Biochemist: The target is a cupin domain-containing protein from Actinomycetes.

Target sequence: MQITRSSVATVKGPADWFTGDVYIDAVAAAPDPSRVSANLVHFMPGARTHWHRHPLSQTVFVTEGVGLCQRRGGPVEVIRPGDRVLFEAYEEHWHGAAPDRLMVHLAINEGDEHHAVVHWGEPVTDDEYRAEPAG

Starting binder: MVEYRRRVTIRGKEATVEVESDGELTNSNPELEVKLLELPIAVLVTDEEGTVYFFPLSSFEEVSQ

Here is the predicted structure of the unmutated complex.
Amino acid sequence: MQITRSSVATVKGPADWFTGDVYIDAVAAAPDPSRVSANLVHFMPGARTHWHRHPLSQTVFVTEGVGLCQRRGGPVEVIRPGDRVLFEAYEEHWHGAAPDRLMVHLAINEGDEHHAVVHWGEPVTDDEYRAEPAG
Amino acid sequence: MVEYRRRVTIRGKEATVEVESDGELTNSNPELEVKLLELPIAVLVTDEEGTVYFFPLSSFEEVSQ
Repeated sequence: MQITRSSVATVKGPADWFTGDVYIDAVAAAPDPSRVSANLVHFMPGARTHWHRHPLSQTVFVTEGVGLCQRRGGPVEVIRPGDRVLFEAYEEHWHGAAPDRLMVHLAINEGDEHHAVVHWGEPVTDDEYRAEPAG
Repeated sequence: MVEYRRRVTIRGKEATVEVESDGELTNSNPELEVKLLELPIAVLVTDEEGTVYFFPLSSFEEVSQ
């Protein structure tokens, strides 16, 4: 049993992975042979990931605010606290906060046999980000 | 001074990643072009293609004195 106390420092998400201000609290880093990791990710209004994909899967569970997500080729979807999204292996996607609301979610990631967890792509443009949500 | 180290394989190339007592991170292989980031419980390695590799800090070896 390992307890990590809440006094662990928050890390700012690098501009290589995020547009806008994003802050990350580490939640889990499972020891070998497990390759599960989890982070609580805080998106300021308008902030979002770049386009990215995972060699396995990512689950996003929204805890606060109002978020947006999109898979490549699909519509922008609104996500709210309690919603959970499973992004499948190699499914290119992004997620982030709405323009006028922050969003917080837990992200659960799985590393492959080479410890790769994510392949980062290009920023999400303002035009892509502001596309009309489905419905 | 080095506190923790782990050997890693990135794109088929081996390197040693070391965590210094002041929190500084180093990569021993000059042929690897990587960025290193420490989260409180893990070290992240980003290669030149934007792939991120996740190594839990618990998988690092503590350096004996």

Structural biologist: Every structure and binding outcome here is predicted, and none is measured.

Biochemist: Is editing binder Phe54 to Ile deleterious to binding?

Structural biologist: No, it is predicted to help, and this becomes the parent. Ile54 gives up target Ala29 and Ser37 but keeps the Val117 contact and the backbone hydrogen bond to His115. Binder Leu37 and Leu39 now reach target Pro14 and Ile24, so a smaller side chain may let the sheet settle closer.

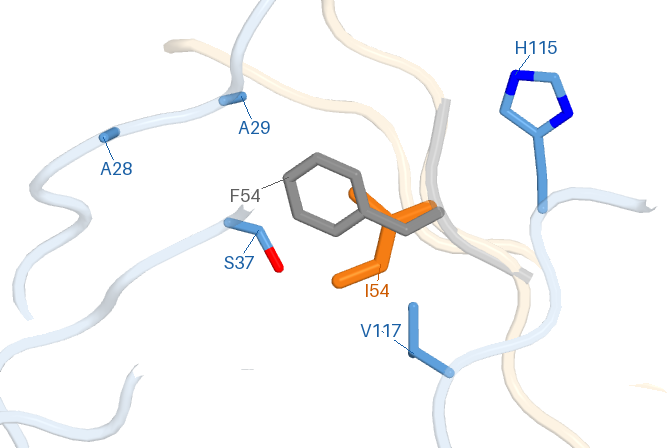
Phe54 (gray) to Ile (orange), with target Ala29, Ser37, His115 and Val117 in blue. In every panel, a dashed line is a polar contact in that particular model; the description keeps to bonds found in a majority of the models.

Biochemist: Might Pro56 to Thr with Ser59 to Asp bind more poorly?

Structural biologist: Yes, far poorer binding is expected, and no reliable complex emerges. Pro56 rests on target Ala29 and Ala30, whereas Ser59 has no lasting contact, so losing the proline's fit is one possible cause.

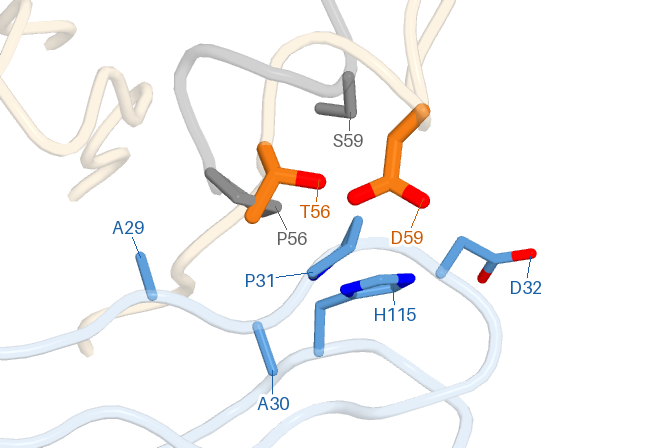
Pro56 to Thr and Ser59 to Asp, beside target Ala29 through Asp32.

Biochemist: Can I order Arg6 to Glu, Leu37 to Ala and Tyr53 to Phe without losing binding?

Structural biologist: No, predicted binding drops sharply, leaving the binder's placement uncertain. The edits reverse a charge paired with target Asp32, shorten a side chain on Pro14 and Trp17, and remove a hydroxyl near His115. Any could contribute.

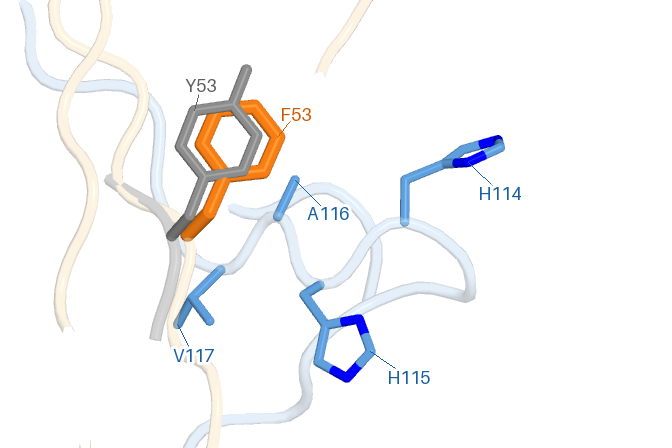
Tyr53 to Phe, beside target His115 and Ala116.

Biochemist: Is Ile41 to Leu with Pro56 to Thr deleterious?

Structural biologist: Yes, severely in the prediction, which finds no convincing arrangement. Both original residues touch target Ala29, so the pair may disturb packing around that small side chain.

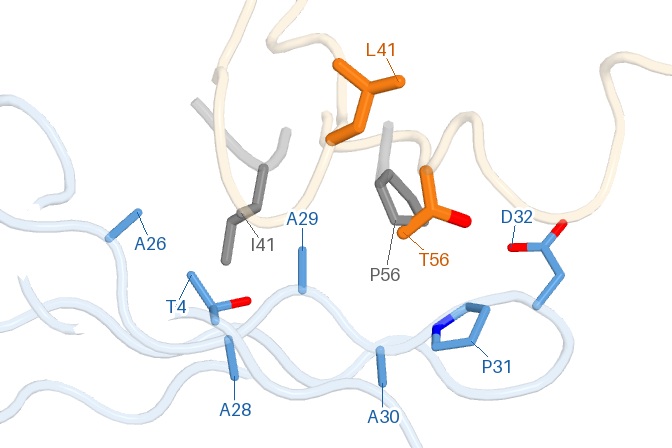
Ile41 to Leu and Pro56 to Thr, around target Ala26, Ala29 and Ala30.

Biochemist: Might Arg6 to Lys, Ile41 to Leu and Tyr53 to Asp weaken binding?

Structural biologist: Yes, a large loss is expected, with no trustworthy contacts to inspect. Lysine keeps the positive charge, but aspartate replaces a ring lying against target His115 and Ala116 with a short acid, plausibly the harshest change.

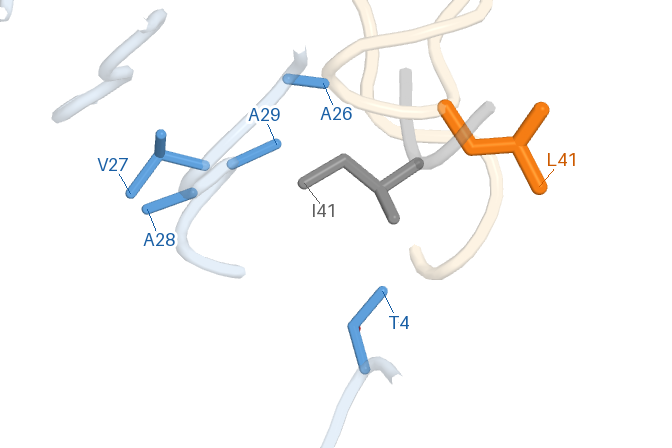
Ile41 to Leu, overlaid on the earlier pose near target Ala26 and Ala28.

Biochemist: Can I safely order Asn27 to His with Leu37 to Met?

Structural biologist: Yes, predicted binding improves, and both edits enter the parent. Position 27 makes no stable contact either way. Met37 touches target Pro14 and Trp17 as leucine does; its flexibility may help, but the contacts don't explain the gain.

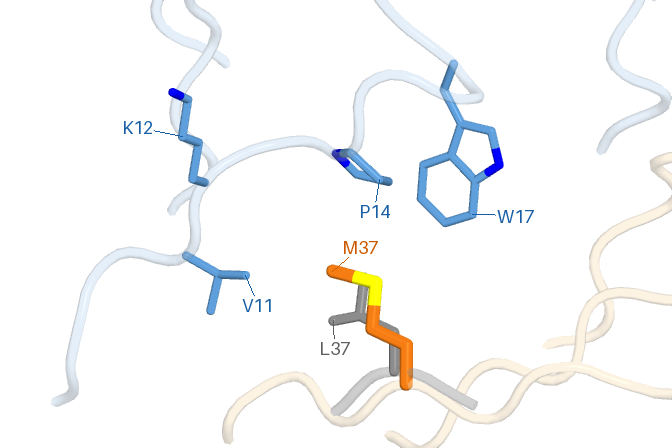
Leu37 to Met, beside target Pro14 and Trp17.

Biochemist: Is Met37 to Ile with Ile41 to Leu harmful?

Structural biologist: Yes, modelled binding weakens. Ile37 loses target Pro14 and Trp17, perhaps through shorter reach, while Leu41 keeps Ala26 and Ala28 but loses Thr4 and Ala29. Binder Pro40 gains target Val11, apparently without compensating.

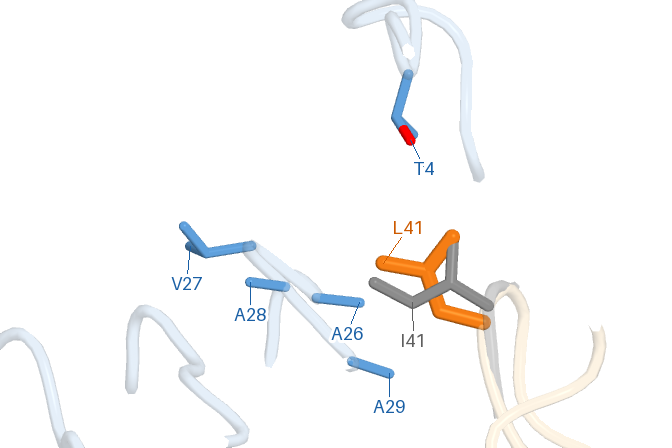
Ile41 to Leu, near target Thr4, Ala26, Ala28 and Ala29.

Biochemist: Might Phe55 to Pro with Pro56 to Ile bind more poorly?

Structural biologist: Yes, far more poorly by prediction, with no dependable docking. The original residues cover target His115, Ala29 and Ala30. Proline at 55 may also distort the strand that pairs with the target.

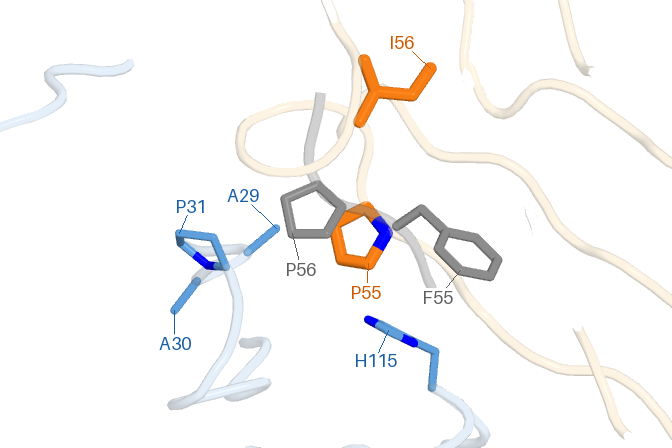
Phe55 to Pro and Pro56 to Ile, overlaid on the earlier pose near target Ala29 and His115.

Biochemist: Can I order Thr51 to Val with Phe55 to Tyr without worry?

Structural biologist: Yes, binding is expected to hold steady, though the parent stays unchanged. Val51 still touches target His119 without threonine's hydrogen bond, suggesting that bond is dispensable. Tyr55 preserves the ring against target His115.

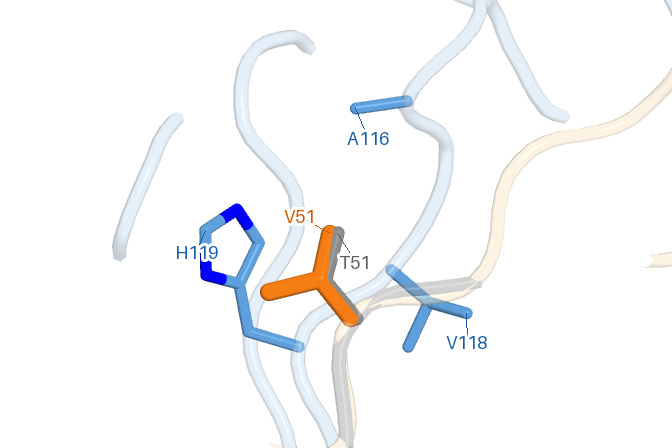
Thr51 to Val, beside target Val118 and His119.

Biochemist: Is combining Thr46 to Glu, Pro56 to Thr and Ser59 to Asp deleterious?

Structural biologist: Yes, the computed loss is large despite new hydrogen bonds to target Trp17 and the Ala30 and Asp32 backbones. Glu46 approaches target Asp16, and Asp59 approaches target Asp32, so repulsion may outweigh those bonds. Binder Ile41 also loses target Thr4.

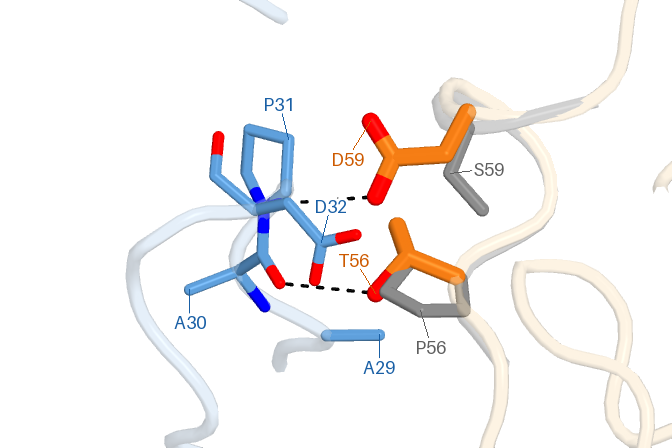
Pro56 to Thr and Ser59 to Asp, beside target Ala30, Pro31 and Asp32.

Biochemist: Might Met37 to Leu, Ile41 to Pro and Pro56 to Thr weaken binding?

Structural biologist: Yes, much weaker binding is expected. Positions 37 and 41 disengage, and Thr56 trades target Ala30 for Pro31. Binder Lys35 loses its salt bridge to target Asp16, which binder Glu33 now approaches, suggesting this side of the binder shifts.

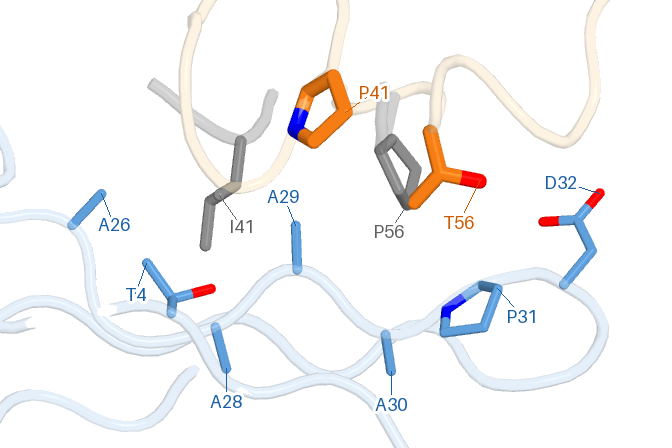
Ile41 to Pro and Pro56 to Thr, near target Ala26, Ala29 and Pro31.

Biochemist: Can I order Arg6 to Asp with Met37 to Trp and keep binding?

Structural biologist: No, predicted binding falls steeply, and the placement is unresolved. Tryptophan may crowd target Pro14 and Trp17. Arg6 only grazes target His115 in this parent, but an acid there might repel target Asp32.

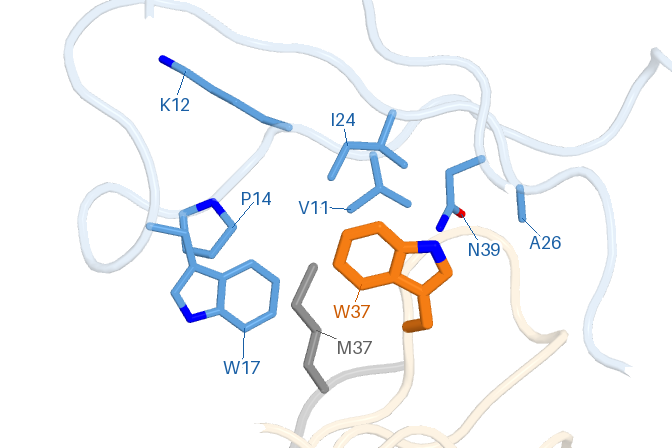
Met37 to Trp, overlaid on the earlier pose near target Pro14 and Trp17.

Biochemist: Are Glu38 to Asp, Tyr53 to Lys and Phe55 to Tyr deleterious together?

Structural biologist: Yes, strongly in the prediction, with no credible complex. Glu38 merely brushes target Val11, and Tyr55 is tolerated in an earlier round, so suspicion falls on removing Tyr53 from target His115 and Ala116.

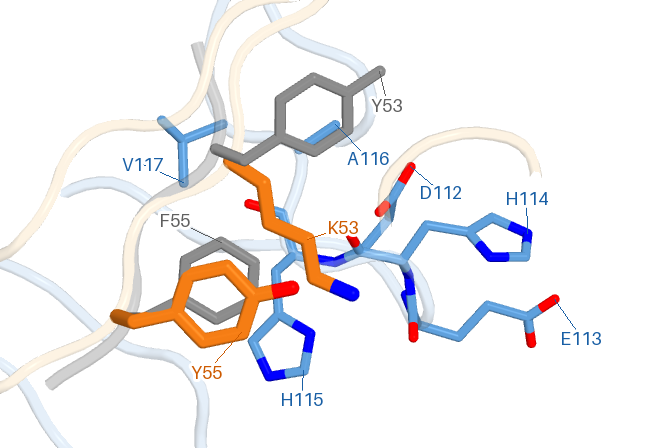
Tyr53 to Lys and Phe55 to Tyr, overlaid on the earlier pose near target His115 and Ala116.

Biochemist: Might Tyr53 to Ser with Phe55 to Tyr bind more poorly?

Structural biologist: Yes, a large drop is expected, again without a settled placement. Serine is probably too small to cover target His115 and Ala116, strengthening the case for Tyr53.

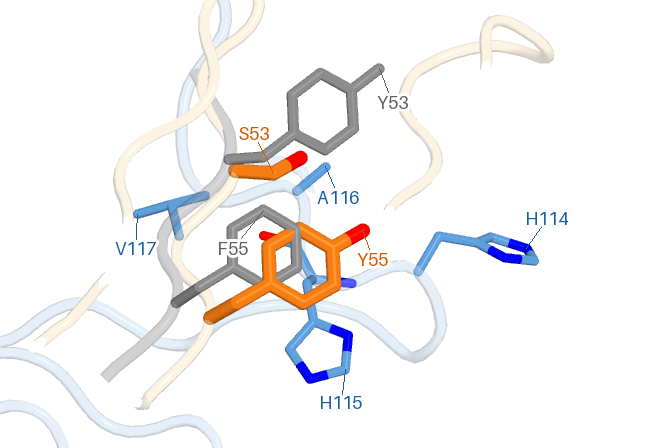
Tyr53 to Ser and Phe55 to Tyr, beside target His115 and Ala116.

Biochemist: Can I safely order Pro40 to Ile, Ile41 to Leu and Ile54 to Gln?

Structural biologist: Yes, binding is predicted to improve, making this the parent. Ile40 extends the loop's contact from target Val8 to Ala9, Val11 and Ala26, while Leu41 loses only Ala29. Gln54 keeps isoleucine's contacts, and adds a hydrogen bond to target Ser37. Broader nonpolar packing and that polar match may both contribute.

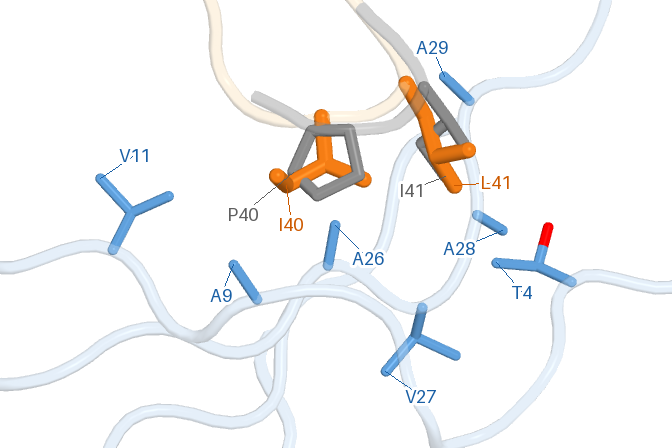
Pro40 to Ile and Ile41 to Leu, near target Ala9, Val11, Ala26 and Ala28.

Biochemist: Is Arg6 to Phe with Phe55 to Gln deleterious?

Structural biologist: Yes, the predicted penalty is large, and the new contacts are uncertain. The edits remove both the charge paired with target Asp32 and the ring against target His115, so their effects cannot be separated.

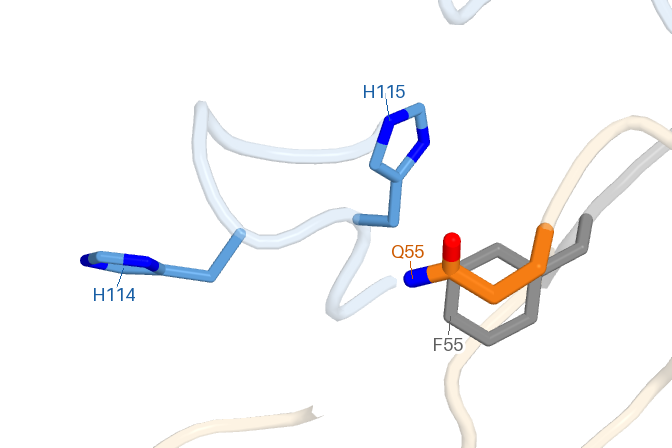
Phe55 to Gln, beside target His114 and His115.

Biochemist: Might Arg6 to Ser with Val52 to Ala bind more poorly?

Structural biologist: Yes, poorer binding is expected. Ser6 loses the salt bridge to target Asp32. Ala52 keeps its backbone hydrogen bonds but no longer nestles against target Trp17, Val117 and Val118, suggesting that strand pairing needs side-chain support.

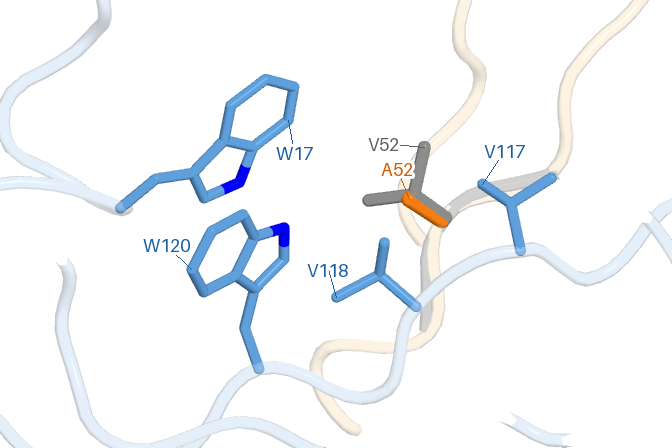
Val52 to Ala, beside target Trp17, Val117 and Val118.

Biochemist: Which design comes out best?

Structural biologist: The one carrying His27, Met37, Ile40, Leu41 and Gln54, predicted to bind far better than the start, with a confidently modelled interface.

Its sequence: MVEYRRRVTIRGKEATVEVESDGELTHSNPELEVKLMELILAVLVTDEEGTVYQFPLSSFEEVSQ

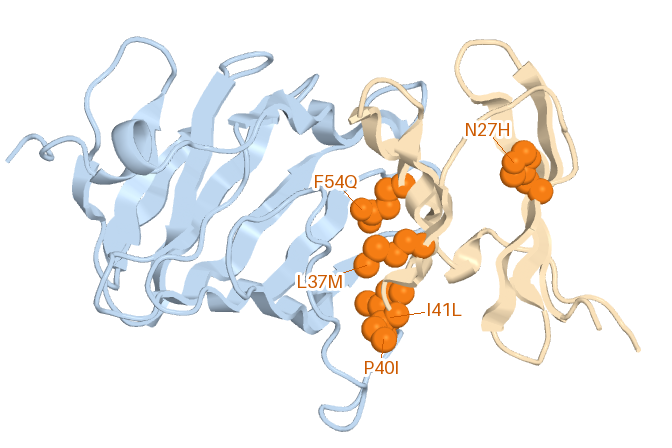
The final complex, with the target pale blue, the binder pale orange and side chains that differ from the start as orange spheres.

Biochemist: What does this target want from a binder?

Structural biologist: The predictions favor a strand whose positions 50, 52 and 54 pair with the target backbone between His115 and Trp120. Along it, they favor Val52 against target Trp17, tyrosine at 53, an aromatic ring at 55 and proline at 56. Position 54 accepts isoleucine, or glutamine reaching target Ser37.

Alongside, they favor flexible, nonpolar Met37 on target Pro14 and Trp17, and aliphatic side chains at 39 to 41 over the target patch around Val11 and Ala26. Binder Arg6 and Lys35 complement target Asp32 and Asp16.

They disfavor acids near those aspartates, shrinking 52, replacing Tyr53 or Pro56, proline at 41 or 55, and tiny, beta-branched or very bulky residues at 37. Most edits come in groups, so these individual preferences remain inferences.